Tracing binder changes against a MarR family regulator

The target was a MarR family winged helix-turn-helix transcriptional regulator from Alphaproteobacteria, possibly just one domain of it. All structures and outcomes here were computed, and experiments might show different effects on binding.

Target sequence: MAPAGLSVSQFSILSLLQAYQSLKITSLAEMLSMERTTLVRALKPLQAAGWIVAGRADSGRAFDVTLSPSGDAKVAEAIPLWKSAQDAFEREVGQDRAVRIRDEILELNLGG

Starting design, a 64-residue minibinder: MSEEEGLSPAERAERHRRFMRNAAILIPILERLAERIGDPAALRLATYIAGLMLDDLIRFRRHQ

Structure prediction before any mutation:
Amino acid sequence: MAPAGLSVSQFSILSLLQAYQSLKITSLAEMLSMERTTLVRALKPLQAAGWIVAGRADSGRAFDVTLSPSGDAKVAEAIPLWKSAQDAFEREVGQDRAVRIRDEILELNLGG
Amino acid sequence: MSEEEGLSPAERAERHRRFMRNAAILIPILERLAERIGDPAALRLATYIAGLMLDDLIRFRRHQ
């Protein structure tokens, strides 16, 4: 399911940008565990949709990535839909199992 | 409640970073799996994990 016309990966990127306001590409890549070139490629559809803006840093270093006003609106539209899907999943698997799933994800040592 | 686990701010930030990394790695894997085998459960799990990321981001940023 892709509520609001977003893939799960796209929602993850946009929600990170909404939470941090602006992130350098290197920081965003680190948070998403992506190589920079892979991230730039993933950002292209979001930029083409007008949801993100890549801007220059004042010092002329790597560009910052920020949500545009339409991107912020898109995240705001998507959030209640994602929360509804989250609630439905938790009801289906039960609260105890949902907590265990979160705990297991935290305890994984992926790429660590 | 989670603060009563005796975690320092540095330890809490590390758990936040670990969760975000693990979630970011799992989501595209589950999306690809859902695509390849047509299993809606994989997509539902990926969706759920992204929701947990959002919750963690809101909680972490609210206390910064």

The binder lay against the target with two helices. The first used F19, N22 and L26 to meet the target's C-terminal stretch around I105 to L110, while E31 hydrogen bonded to target V8 and S9. The second spanned target helices, with T47 at W82, Y48 beside F89, and L57 against S15, L16 and A19. Binder R44 and D55 formed salt bridges with target E92 and K83. Each trial altered the running best, which at first was this design.

1. L52F and D56Q, both in the second helix, were predicted to impair binding. F52 leaned on target R102 as leucine had, and position 56 made no lasting contact before or after. Elsewhere, some contacts formed, but binder R15 and R18 left target L106. Removing an acid near R102 may have cost some electrostatic attraction.

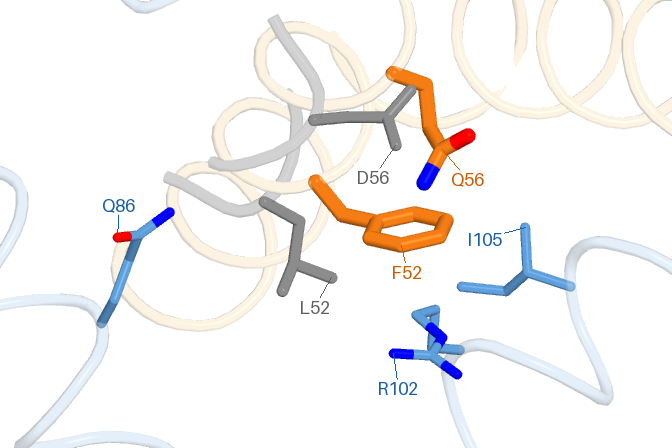
L52F and D56Q near target Q86, R102 and I105, with old side chains gray, new ones orange and target residues blue. These views use one predicted model apiece and draw its polar contacts as dashes; the text follows the consensus of the predictions, so the two can differ.

2. With R18Y and L43E, predicted affinity was lower. In the first helix, Y18 kept arginine's contact with target L106 and added L108, including a backbone hydrogen bond. In the second, E43 only grazed target M1, where leucine had rested, and binder A50 lost target F11. Carboxylate is a poor partner for methionine, which may have outweighed the gains.

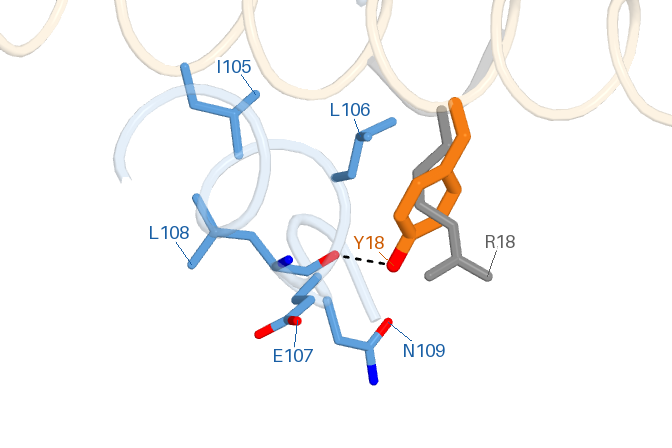
R18Y beside target I105 through N109.

3. R15W and A46V made the design much less likely to bind, by the model. R15 had touched target L106 and A46 had sat against target V8, but the variant could not be placed reliably. Both replacements added bulk, so crowding was a possible cause.

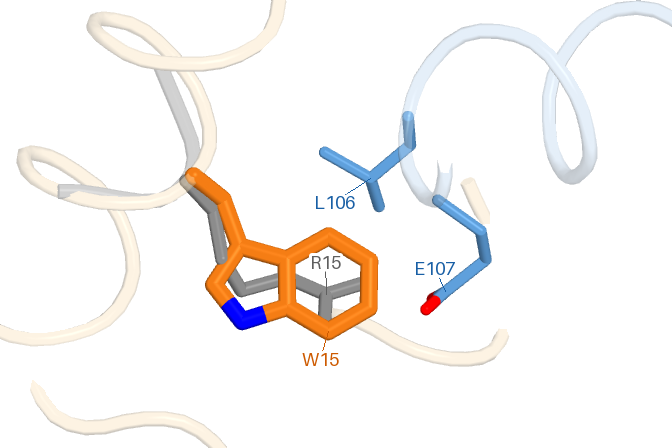
R15W near target L106 and E107, with the variant laid onto the earlier design's pose.

4. The pair T47D and D55G was predicted to be deleterious, and its placement was uncertain. T47 had lain against target W82, with a backbone hydrogen bond, while D55 had bonded to target K83 and Q86. Aspartate would put charge beside an aromatic ring; glycine would remove the salt bridge and could loosen the helix.

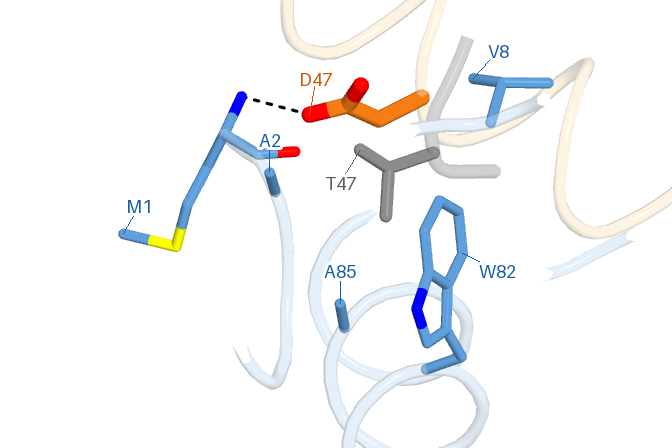
T47D among target M1, A2, V8, W82 and A85.

5. Predicted affinity was far lower with A23R and L54M. A23, in the first helix, had only brushed target I105, and L54 had nestled against target F11 and I79. No dependable arrangement emerged. Methionine preserved hydrophobic character, so the long, charged arginine seemed the likelier problem, though it was not tested alone.

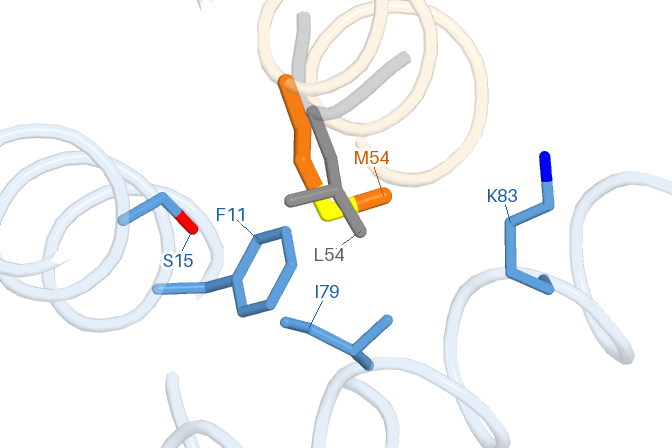
L54M near target F11, S15, I79 and K83.

6. N22Y and I25S were predicted to weaken binding. N22 had hydrogen bonded to the target backbone at I105 and L108; tyrosine touched L108 and N109 without those bonds. The smaller S25 gave up isoleucine's hold on target S33 and L110, and binder L26 also lost L110. The first helix thus seemed less well anchored to the target's tail.

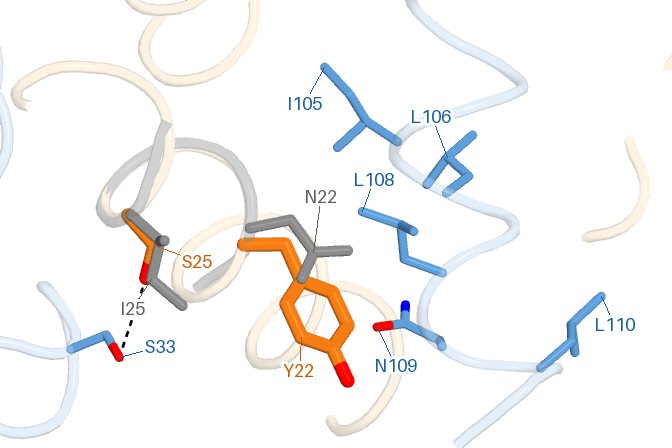
N22Y and I25S near target S33, I105 and L108 through L110.

7. Combining N22L with I27W was predicted to be strongly deleterious, and the model found no convincing complex. Leucine resembles asparagine in size but lacks the amide that had bonded to the target backbone. Tryptophan may also have been too large for the spot where I27 met target V8.

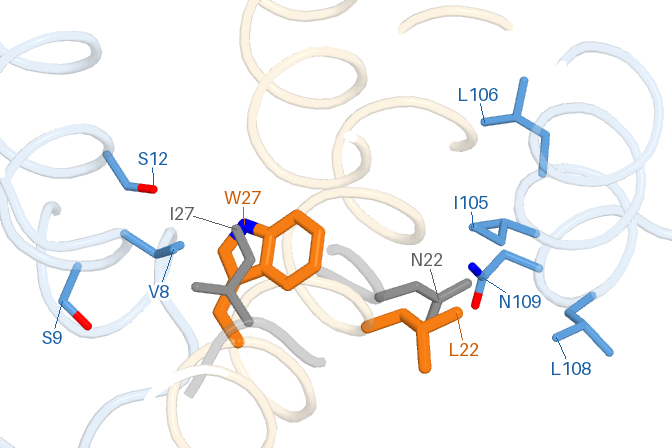
N22L and I27W with target V8, S9, S12, I105 and L108.

8. After R18I and R61Y, the design was less likely to bind, by the model. I18 still touched target L106. Near the binder's C-terminus, Y61 kept target Y20 but exchanged A19 for M31. Contacts also rearranged along the first helix, where binder M20 lost target L16 and I25 lost S33. These mixed shifts offered no clear explanation.

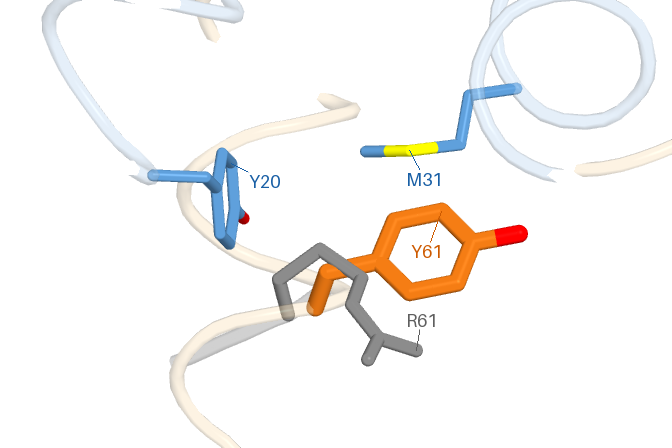
R61Y beside target Y20 and M31, with the old binder laid onto the new pose.

9. A24Y with L57Q lowered predicted affinity and left the binder's position unresolved. A24 had adjoined target L32, and L57 had covered target S15, L16 and A19. A large ring might not have fitted at the first site, while a polar amide would suit the largely nonpolar second site poorly.

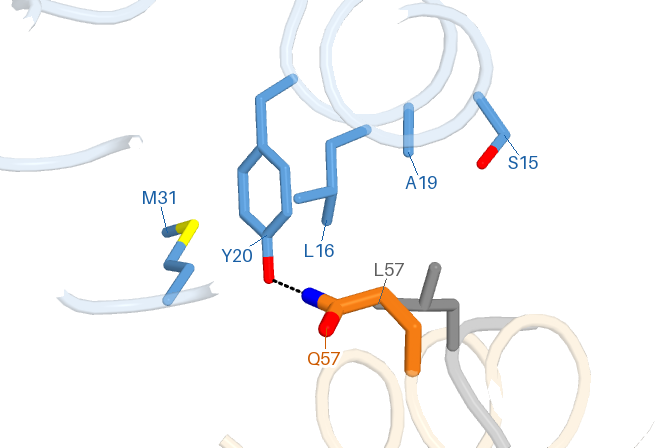
L57Q near target S15, L16, A19, Y20 and M31.

10. E31Q and Y48Q were predicted to impair binding severely, with no trustworthy pose. E31 had bonded to the backbone of target V8 and to S9, near the start of a helix, where negative charge is often favorable. Y48 had spread over target Q86, F89 and E90, hydrogen bonding to E90. Losing either the charge or the ring could have mattered.

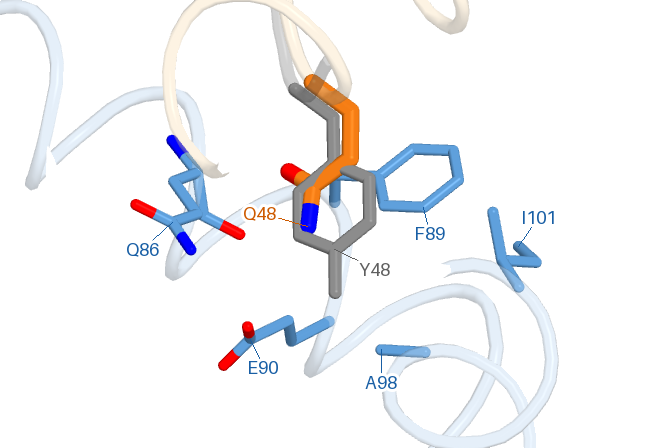
Y48Q among target Q86, F89, E90, A98 and I101.

11. The adjacent changes L43V and R44M gave lower predicted affinity. L43 had reached target M1, and R44 had paired with target E92. The variant's docking was too uncertain to read, but valine has less reach than leucine and methionine cannot form a salt bridge.

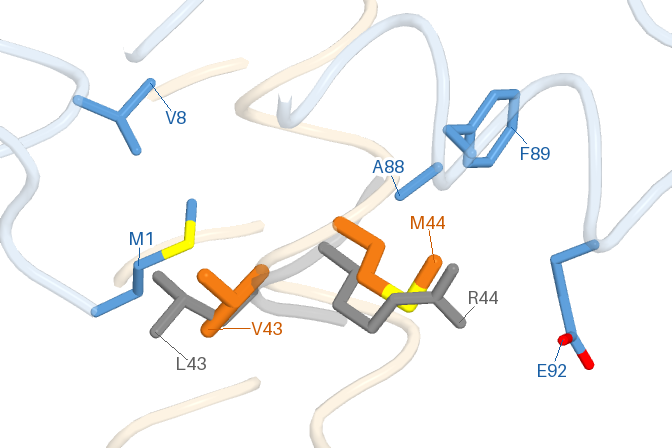
R44M and L43V near target M1, V8, F89 and E92.

12. P28R and T47I were predicted to improve binding greatly. In the first helix, P28 had scarcely met target S9, whereas arginine hydrogen bonded to the target backbone at L32 and S33 and lay along M34. Replacing proline may also have steadied the helix. I47 kept target W82 and added P3, a good match for a nonpolar side chain. Binder L45 and F60 gained target F89 and Y20, respectively. The credit could not be divided, and both changes entered the running best.

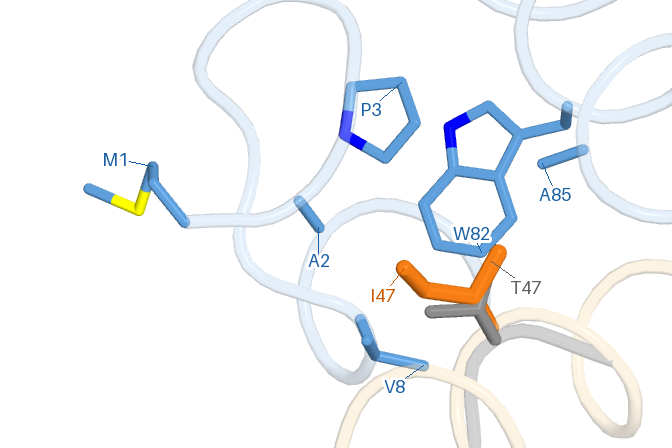
T47I among target M1, A2, P3, V8, W82 and A85.

13. R18Y, this time with L57R, made binding far less likely, by the model. In the new running best, R18 hydrogen bonded to the target backbone from L106 to L108 and to N109; of these bonds, tyrosine kept only the one to L108. R57 bonded to target S15 but lost leucine's contacts with A19 and Y20. Each change plausibly sacrificed a better chemical match.

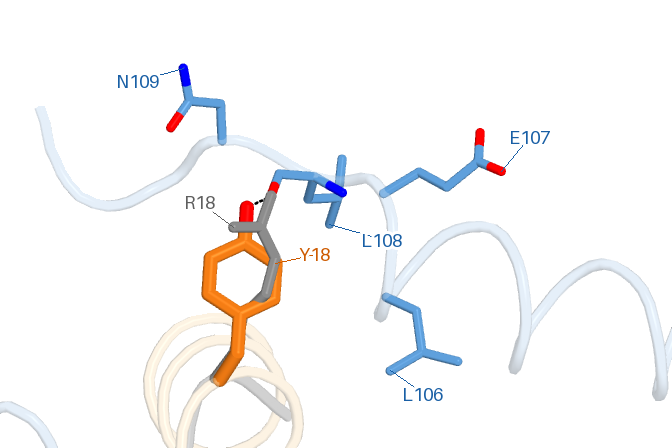
R18Y beside target L106, E107, L108 and N109.

14. A23L and I27Y sharply reduced predicted affinity. L23 pressed more fully against target I105, Y27 stayed on target V8, and binder L54 gained contacts. However, binder H16 lost its hydrogen bond to target Y20, and R18 lost its bond to the E107 backbone. The extra bulk may have disturbed how the first helix sat.

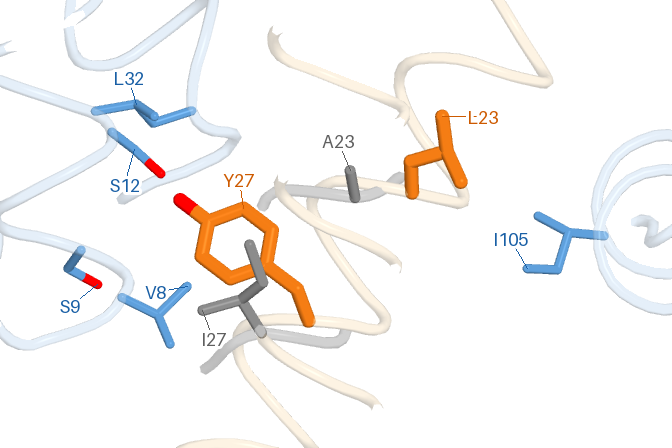
I27Y and A23L near target V8, S9, S12, L32 and I105.

15. With H16F and L54Q, predicted affinity was higher. F16 gave up histidine's hydrogen bond to target Y20 and only skimmed Y20 and M31; binder L57 and F60 lost Y20 too. Q54 preserved leucine's contacts with target F11 and I79 while its amide bonded to K83. That bond offered a plausible explanation, although neither change was isolated. Both were carried into the running best.

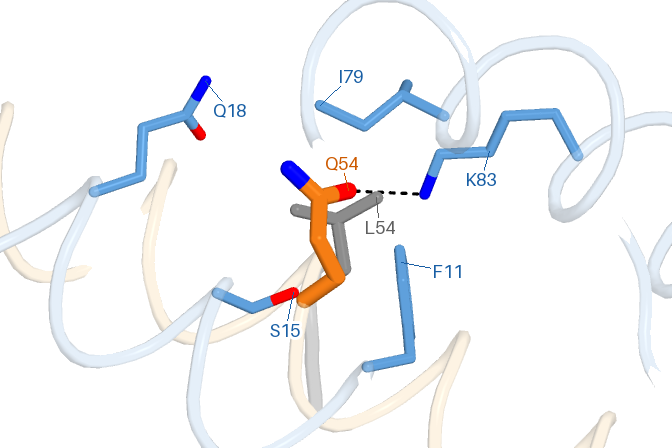
L54Q among target F11, S15, Q18, I79 and K83.

16. R15I and R44N were predicted to be highly deleterious. I15 no longer held target L106, and N44, short and neutral, lost the salt bridge to target E92 and merely grazed F89. The binder shifted, also losing contacts with target M1, N109 and L110. The long arginines may have helped fix its orientation.

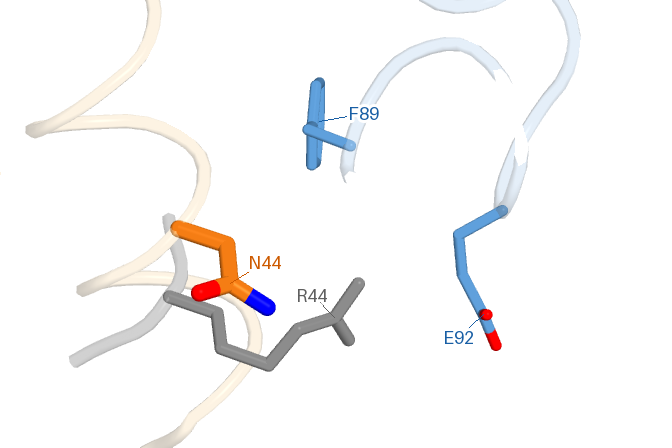
R44N near target F89 and E92.

17. E3R and A23V left the design less likely to bind, by the model. Position 3, in the binder's N-terminal loop, had no stable target contact either way. V23 was as marginal against target I105 as alanine, while binder R18 and N22 lost close packing with target L106 and I105. Valine's branching may have unsettled the helix, though an effect of the charge reversal remained possible.

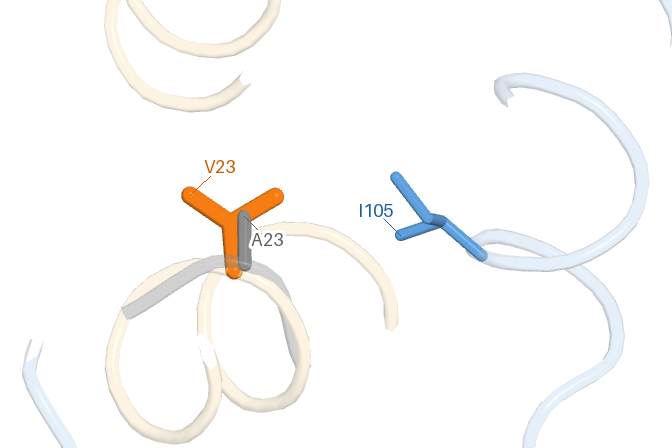
A23V beside target I105.

18. Predicted affinity fell steeply with A23W and I25Q. Despite its size, W23 made no persistent target contact. Q25 kept target S33 and L110 and added a hydrogen bond to S33, but binder R18 lost its bonds to the target backbone at E107 and L108. As with the other replacements of A23, added bulk may have displaced useful neighbors.

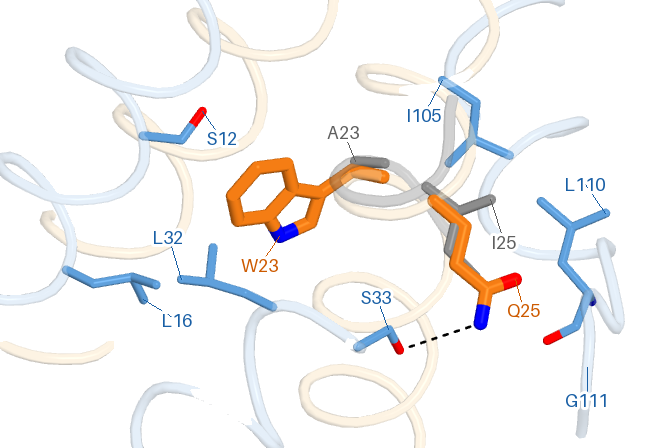
I25Q and A23W near target L16, L32, S33, I105 and L110.

The best design overall came from trial 15 and carried H16F, P28R, T47I and L54Q. It was predicted to bind far better than the starting design, with a confidently modelled interface.

Final design: MSEEEGLSPAERAERFRRFMRNAAILIRILERLAERIGDPAALRLAIYIAGLMQDDLIRFRRHQ

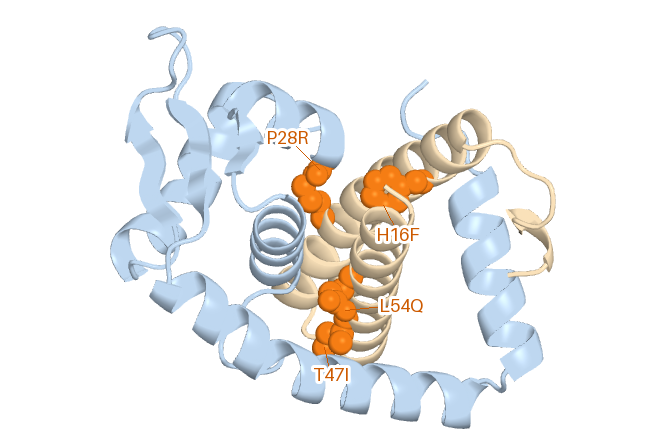
The whole final complex, with the target pale blue, the binder pale orange and side chains that differ from the start as orange spheres.

Because changes came in pairs, the lessons for individual positions are inferences. On the binder's first helix, the predictions favor side chains that hydrogen bond to exposed target backbone: R18 and N22 along I105 to L108, R28 at L32 and S33, and E31 at V8 and S9. Nonpolar F19, I25 and L26 complement them around target I105 and L110, as does I27 at V8.

On the second helix, the predictions favor nonpolar I47 against target P3 and W82, aromatic Y48 at F89 and E90, and leucine at 57 over S15, L16 and A19. Binder Q54 can touch F11 and I79 while bonding to K83. Charges should match the target, with binder R44 facing E92, D55 facing K83 and D56 facing R102.

The predictions argue against enlarging A23, placing large aromatics at 27, removing the salt bridges, or trading the hydrogen-bonding groups at 18 and 22 for hydrophobic bulk. A new contact was often not enough when established ones were lost elsewhere.